Target, a phage tail protein from Aeromonadaceae (possibly a single domain of it): MKEATIICDALLEKLASVTSLSDEEQICDSDPQIDQHTPLPLAHFRELSEGKPERRGREWKRTRNIQVDLYQPASAGRAGRDQLLSEVLAALVPSTAGIPLPGTSLLTIAVGNINLEPEEVGSDTLLTSIQFSLTYTASL

Starting antibody Fv: VH: QITLKESGPTLVKPTQTLTLTCTVSGFSRTDYSVNWIRQPPGKALEWLGVIWDDGNAYYNAAFMSRLTITKDNSKNQVVLTMNNMDPVDTATYYCARVYELGSRKIMKYWGQGTLVTVSS VL: DIQMTQSPSSLSASVGDRVTITCKASQDVDYELAWYQQKPGKAPKLLIFDAFLAPTGVPDRFSGSGYGTDFTFTISSLQPEDIATYFCQQVDSYPRTFGQGTKLEIK

Predicted structure:
């Protein structure tokens, strides 16, 4: 689905505009192997699922569900977690009405669940997970 | 920040083998992939080949018989070897790193290039 | 191999002008088309990928469009620092062929 590929490429560039994620090593779209040498903070861009297409005149309306996982040192604390979360939301979600990614077929970006809880007690790494729904048009 | 630098001989005699080394810096992982590209003076860019992070290499068919690209992860180096050099192979040689996000086909980071002159 | 043909081969324009360069592929390459800027003695710099997306840090005056075989690169308001040669490249298939280049000069 080339429309969705282009939209995801554009969103990855938006993530790269976040100052604390500006090194290419700090963004990945494959499963990160987090260890003591991993540059943090790190954003993991994940494509989760795509909904059933809906016919809209001469095109199809589609929804792709993605997730951004943010890994930070535990020393970043609540303040560091909330700061990075705010920066990522500001980069990916338009603050006003308009076309989210000009030149793409993306209609809307909707923020879904945000999970702020660590996976295990005593972890050295904070994990924040942000779900998004990307609504776009495509030819089938 | 990711940087690349080409090094090797700048003068090669016809029929000799060219060996160029691309050193990748500012990237802590060894899962990078590198293209080689050349540009004869005043002419278009020519794509030579790519070596992927898994060590598999793909070559432009026009150079395939005399071109080898290898990767040494312990030194963060990619090596281009081109046999049987000819004066028409005089060019600036670049290495360029594959942009690892999305489709992984784009050459975002380029070395400064090195001019290789092939003459008697 | 996919042949990439740029037009024009050279052009002169004034500061503030809108500049347009075209690139035609001999086969369908979908959106898999990049544009580069190269200044004399320097490596190419990526300006546009996926036919119309710009990497972070590329000025807004640079844009791309097209799909399939016909692609356009535009500088909306030419600046003195935009003097360079511009290349397209298809990345749909091996070999990743480049266009011949368009040399841009200021009048």
């Amino acid at each position: 689905m080339k429309e969705a590929t282009i939209i995801c490429d554009a969103l990855l560039e938006k993530l790269a505009s976040v100052t604390s994620l500006s090194d290419e090593e700090q963004i990945c779209d494959s499963d990160p192997q987090i260890d003591q040498h991993t540059p943090l903070p790190l954003a993991h861009f994940r494509e989760l699922s795509e909904g059933k297409p809906e016919r809209r005149g001469r095109e199809w309306k589609r929804t792709r569900n993605i997730q951004v996982d943010l890994y930070q040192p535990a020393s970043a604390g609540r303040a560091g977690r909330d700061q990075l979360l705010s920066e990522v939301l500001a980069a990916l979600v338009p603050s006003t009405a308009g076309i989210p990614l000009p030149g793409t077929s993306l209609l809307t970006i909707a923020v879904g669940n945000i999970n702020l809880e660590p996976e295990e007690v005593g972890s050295d790494t904070l994990l924040t997970s942000i779900q998004f729904s990307l609504t776009y048009t495509a030819s089938l | 920040q990711i940087t690349l630098k080409e090094s090797g001989p700048t003068l090669v005699k016809p029929t000799q083998t060219l060996t160029l080394t691309c050193t990748v810096s500012g990237f802590s992982r060894t899962d990078y992939s590198v293209n080689w590209i050349r540009q004869p003076p005043g002419k278009a860019l020519e794509w030579l080949g790519v070596i992927w992070d898994d060590g598999n290499a793909y070559y432009n068919a026009a150079f395939m018989s005399r071109l080898t690209i290898t990767k040494d992860n312990s030194k963060n180096q990619v090596v281009l070897t081109m046999n049987n050099m000819d004066p028409v192979d005089t060019a600036t040689y670049y290495c360029a790193r594959v942009y690892e996000l999305g489709s992984r086909k784009i050459m975002k980071y380029w070395g400064q290039g090195t001019l290789v002159t092939v003459s008697s | 191999d996919i042949q990439m043909t740029q037009s024009p081969s050279s052009l002169s324009a004034s500061v503030g002008d809108r500049v347009t360069i075209t690139c035609k592929a001999s086969q369908d390459v979908d959106y898999e088309l990049a544009w580069y800027q190269q200044k004399p003695g320097k490596a190419p710099k990526l300006l546009i990928f996926d036919a119309f997306l710009a990497p972070t840090g590329v000025p807004d005056r640079f844009s791309g469009s097209g799909y399939g075989t016909d692609f356009t690169f535009t500088i909306s308001s030419l600046q003195p620092e935009d003097i360079a040669t511009y290349f397209c490249q298809q990345v749909d298939s091996y070999p990743r062929t480049f266009g011949q280049g368009t040399k841009l000069e200021i009048k």

The heavy chain (HC) meets the target's helical Glu24 and Glu25 and the loop from Ile27 to Asp29. The light chain (LC) lies along the helix carrying Lys2, Ile6, Asp9, Ala10 and Glu13. Binder residues are labelled HC or LC, unlabelled ones are the target's, and numbering runs sequentially along each chain rather than by an antibody scheme. All structures here are predicted, and the binding outcomes are computed from them, not measured.

## Variant 1: HC Tyr99 to Ser

HC Tyr99, in CDR-H3, hydrogen-bonds to Glu13 and rests against both Glu13 and Glu24. The predicted call on mutating it to Ser: better than the starting design.

The serine only grazes Glu24, but HC Lys108 gains a salt bridge to Glu13 and HC Leu101 now contacts Glu24. Removing the ring may give the lysine access to the acid. This variant becomes the running best.

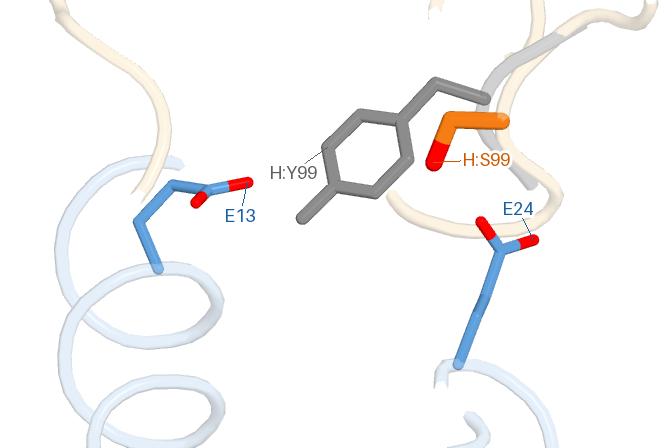
HC Tyr99 to Ser near Glu13 and Glu24, with the old side chain gray, the new one orange and target residues blue. Throughout, dashed lines are the polar contacts of just the one model drawn; the text follows the consensus of the predictions, so the two can differ.

## Variant 2: LC Phe52 to Val

In the running best, LC Phe52 of CDR-L2 lies against Ile6 and Pro102. The binder with Val here is predicted to be a stronger hit.

Valine contacts Pro100 instead. A compact hydrophobic group probably fits beside this target loop more easily than a phenyl ring. The mutation is carried forward with HC Ser99.

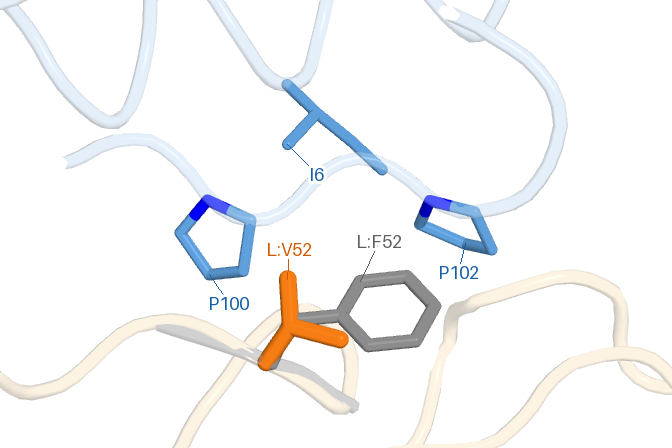
LC Phe52 to Val, with Ile6, Pro100 and Pro102.

## Variant 3: LC Leu53 to Asp

LC Leu53, also in CDR-L2, sits on the helix at Ile6, Asp9 and Ala10. Modelling suggests that Asp here severely hinders recognition of the target.

The variant cannot be placed reliably, so there are no new contacts to read. A likely explanation is that it gives up hydrophobic cover of Ile6 and Ala10 while bringing a negative charge toward Asp9. Leucine stays.

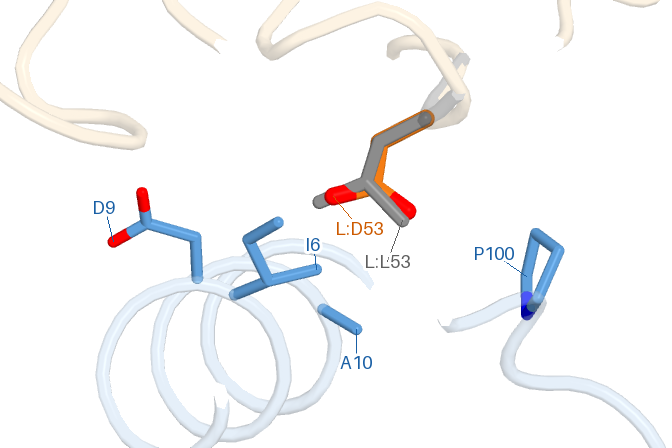
LC Leu53 to Asp laid onto the earlier design's pose, with Ile6, Asp9, Ala10 and Pro100.

## Variant 4: LC Phe49 to His

The framework residue LC Phe49 leans on Glu13. Given His in its place, the variant is expected to roughly equal the running best in binding.

Histidine hydrogen-bonds to Glu13, and HC Ser99 to Glu24, while HC Ile2 loses contact with Glu24 and LC Val52 with Pro100. The polar gains may simply offset the lost packing. The mutation is not kept.

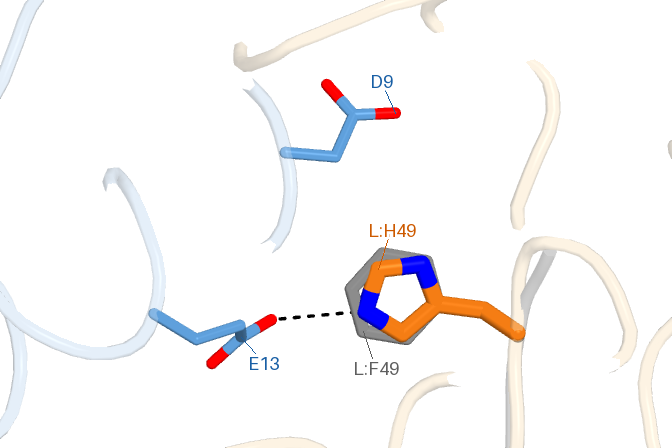
LC Phe49 to His, with Asp9 and Glu13.

## Variant 5: LC Tyr31 to Glu

LC Tyr31, in CDR-L1, covers Lys2 and Ile6 at the start of the helix. The computed call for Glu: worse than the running best.

Glutamate could in principle pair with Lys2, but it only brushes Lys2 and Thr5. Some packing elsewhere goes too, including HC Leu101 on Cys28, although CDR-H3 gains hydrogen bonding to Glu24. The ring's broad surface seems more useful here than a charge, and tyrosine is retained.

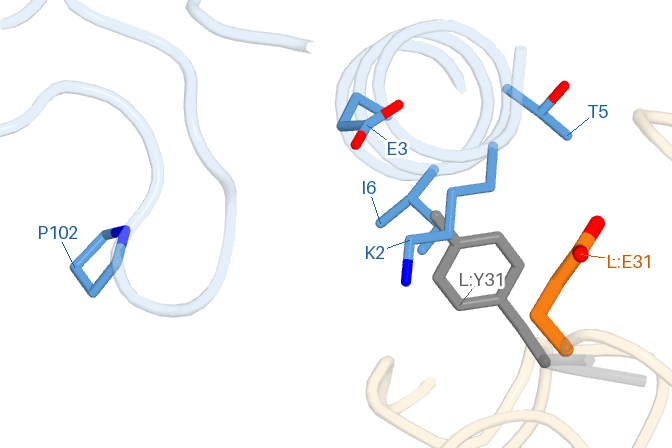
LC Tyr31 to Glu, with target residues including Lys2, Thr5 and Ile6.

## Variant 6: HC Phe27 to Gln

HC Phe27, in CDR-H1, rests against Glu25. With Gln, the binder is modelled as a hit comparable to the running best.

Glutamine hardly reaches Glu25, and HC Leu101 loses Cys28, but HC Arg29 gains a backbone hydrogen bond to Glu25. That bond may compensate for the missing ring. The running best is unchanged.

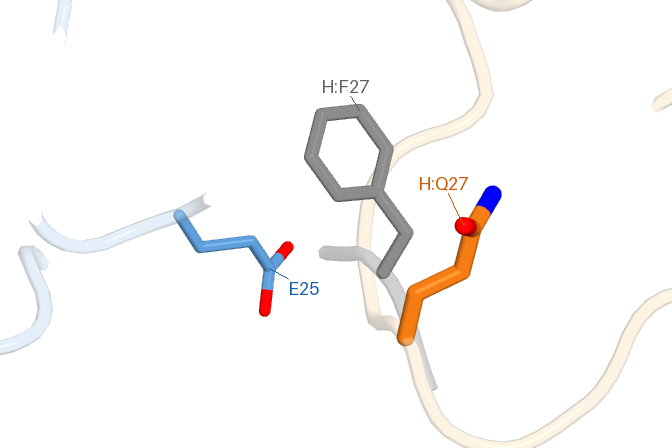
HC Phe27 to Gln, beside Glu25.

## Variant 7: LC Thr56 to Lys

LC Thr56, in CDR-L2, hydrogen-bonds to Glu13 through its backbone and side chain, and touches Ser17. The prediction suggests that Lys has little effect on recognition of the target.

Lysine keeps the backbone bond to Glu13, bonds to the backbone of Ala16 and lies along Ala16 and Ser17. No salt bridge appears, so this looks like an even trade of polar contacts. Threonine stays.

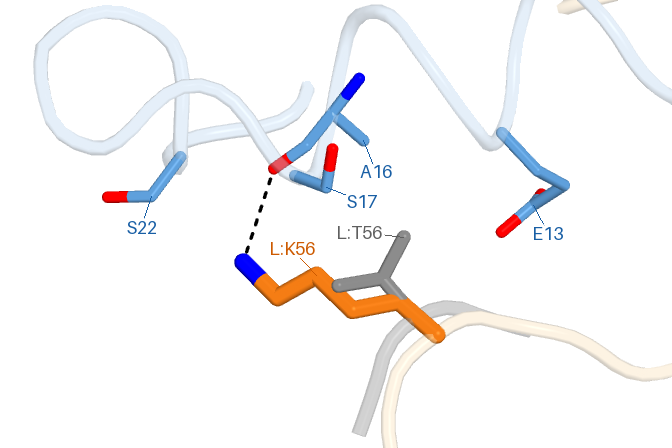
LC Thr56 to Lys, with Glu13, Ala16, Ser17 and Ser22.

## Variant 8: HC Leu101 to Asn

HC Leu101, in CDR-H3, nestles against Ile27 and Cys28. Given Asn here, the variant is expected to fall far short of the running best in binding.

Asparagine makes only glancing contact with Ile27, Cys28 and Asp29. The binder shifts, HC Ser28 loses its hydrogen bonds to Glu25, and HC Ile2 leaves Glu24. Since Asn is close to Leu in size but polar, the leucine probably serves as a hydrophobic anchor that positions the HC. It is retained.

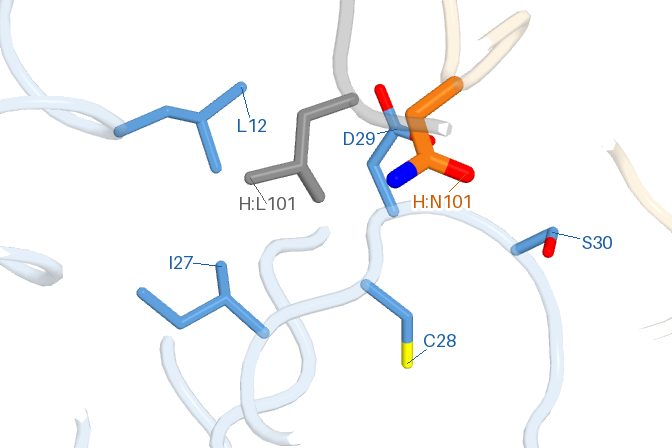
HC Leu101 to Asn, with Leu12 and the loop from Ile27 to Ser30.

## Variant 9: HC Ser28 to Arg

HC Ser28, in CDR-H1, holds Glu25 through backbone and side-chain hydrogen bonds. The predicted call for Arg: no real difference from the running best.

Arginine keeps the backbone bond, forms a salt bridge with Glu25, and reaches His37, touching it and bonding to its backbone. These contacts don't explain the flat result, though ordering and desolvating a long charged side chain may cancel the gain. The mutation is left out.

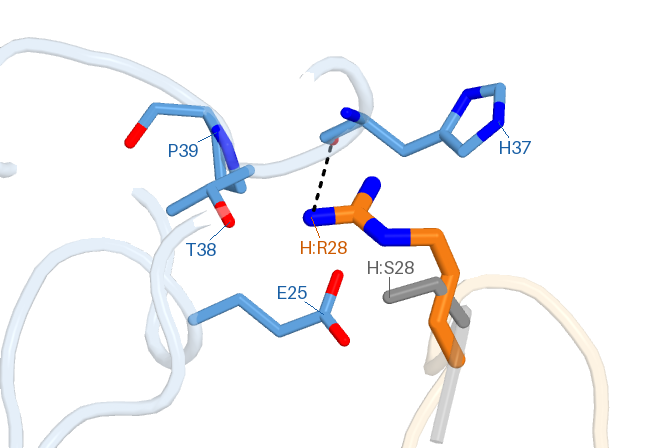
HC Ser28 to Arg, with Glu25, His37, Thr38 and Pro39.

## Variant 10: LC Ala54 to Asn

LC Ala54, in CDR-L2, has only marginal contact with Glu13. The binder with Asn is a predicted hit on a par with the running best.

Asparagine is just as peripheral, and LC Val52 slips off Pro100 without evident cost. This side chain probably contributes little to the interface, and alanine stays.

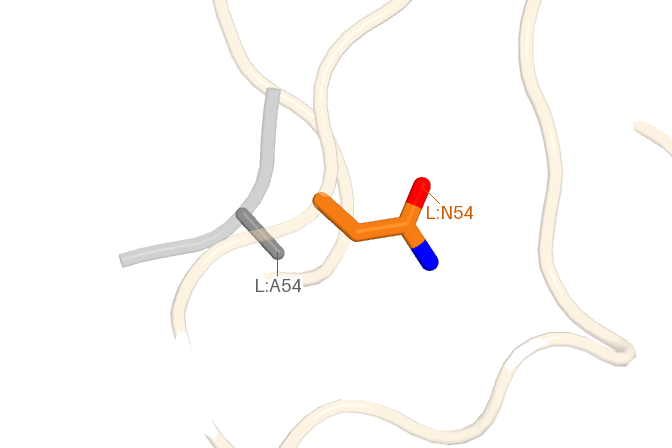
LC Ala54 to Asn, with no target residue close enough to draw.

## Variant 11: LC Pro55 to Ala

Next along CDR-L2, LC Pro55 also just skims Glu13. Modelling suggests that Ala leaves recognition of the target essentially unchanged.

Alanine scarcely meets Glu13 either, while LC Thr56 settles against that residue and HC Ser99 bonds to Glu24. The loop apparently holds its place without proline's rigidity. The mutation is not carried forward.

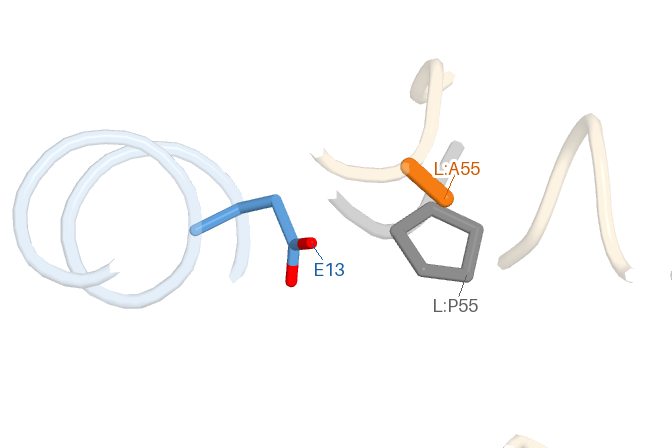
LC Pro55 to Ala, near Glu13.

## Variant 12: HC Glu100 to Thr

HC Glu100, in CDR-H3, makes a backbone hydrogen bond to Glu24. Given Thr here, the variant is expected to surpass the running best in binding.

Threonine preserves that bond and also engages Glu24 with its hydroxyl. The gain plausibly comes from replacing an acid next to an acid with a hydrogen-bond donor. The mutation joins HC Ser99 and LC Val52 in the running best.

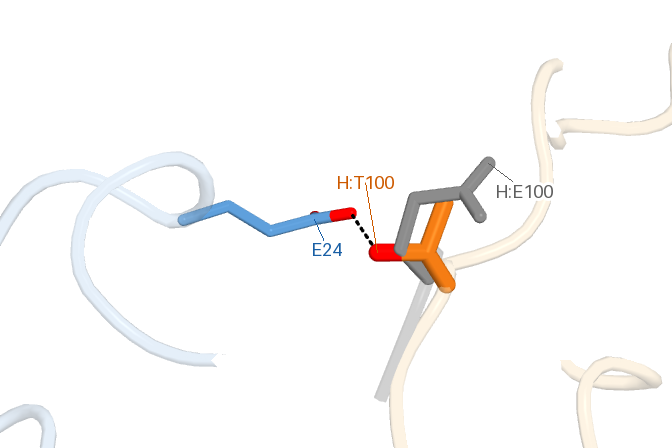
HC Glu100 to Thr, beside Glu24.

## Variant 13: LC Thr56 to Asn

LC Thr56 still hydrogen-bonds to Glu13 and contacts Ser17. The computed call for Asn: about the same as the running best.

Asparagine reproduces those contacts. Together with the Lys variant, this suggests a position tolerant of different polar side chains, perhaps because the backbone bond to Glu13 survives each time. Threonine is kept.

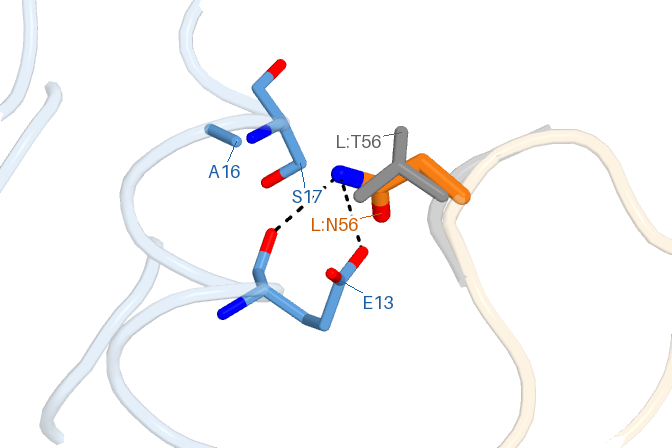
LC Thr56 to Asn, with Glu13, Ala16 and Ser17.

## Variant 14: LC Asp50 to Phe

LC Asp50, in CDR-L2, sits close to the like charge of Asp9. The binder with Phe is predicted to be a weaker hit than the running best.

The ring removes that charge pairing and lies against Thr5, Ile6 and Asp9, but HC Arg104 loses its salt bridge to Asp29. The aspartate may help orient that arginine, or the ring may displace it. Aspartate stays.

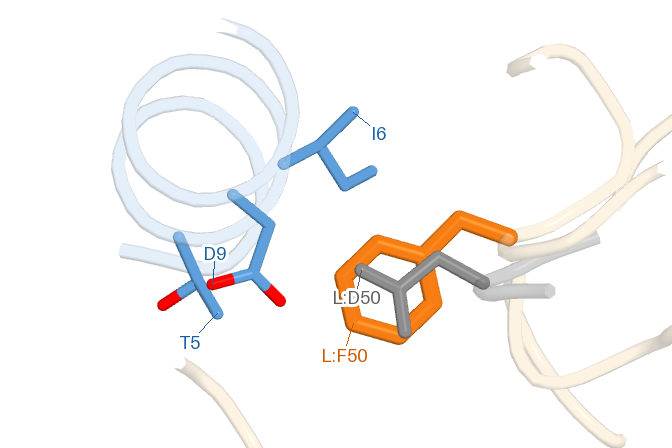
LC Asp50 to Phe, with Thr5, Ile6 and Asp9.

## The overall best and what the predictions favor

The best design is variant 12: VH: QITLKESGPTLVKPTQTLTLTCTVSGFSRTDYSVNWIRQPPGKALEWLGVIWDDGNAYYNAAFMSRLTITKDNSKNQVVLTMNNMDPVDTATYYCARVSTLGSRKIMKYWGQGTLVTVSS VL: DIQMTQSPSSLSASVGDRVTITCKASQDVDYELAWYQQKPGKAPKLLIFDAVLAPTGVPDRFSGSGYGTDFTFTISSLQPEDIATYFCQQVDSYPRTFGQGTKLEIK

It combines HC Tyr99 to Ser, HC Glu100 to Thr and LC Phe52 to Val. Its predicted binding is far better than the starting design's, and its interface is modelled with confidence.

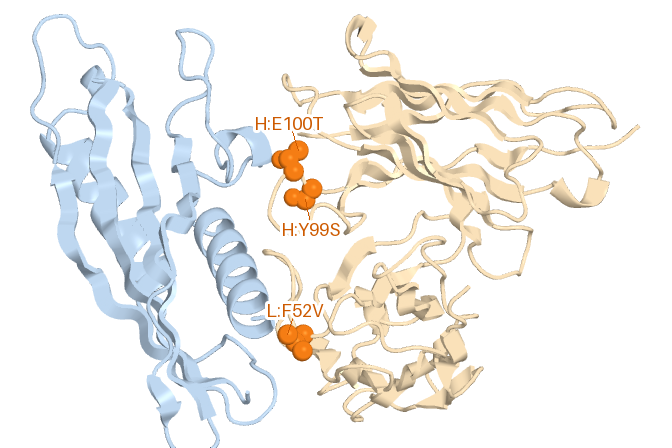
The whole final complex, with the target pale blue, the binder pale orange and side chains that differ from the start as orange spheres.

The predictions favor hydrophobic anchors surrounded by partners for the target's acids. The clearest anchors are HC Leu101 on Ile27 and Cys28, and LC Leu53 on Ile6, Asp9 and Ala10. Nearby, they favor an aromatic ring at LC 31 and a compact hydrophobe at LC 52.

In CDR-H3, small neutral polar residues are preferred at HC 99 and HC 100, while HC Arg97, HC Arg104 and HC Lys108 pair with Glu24, Asp29 and Glu13 respectively, though none of these basic residues is mutated here. HC 28 and LC 56 supply backbone hydrogen bonds and tolerate the side chains tried. HC 27, LC 49, LC 54 and LC 55 likewise accept their mutations without benefit.

The predictions argue against polar replacements for either leucine, an acid at LC 31 or HC 100, and bulky rings at HC 99, LC 50 or LC 52.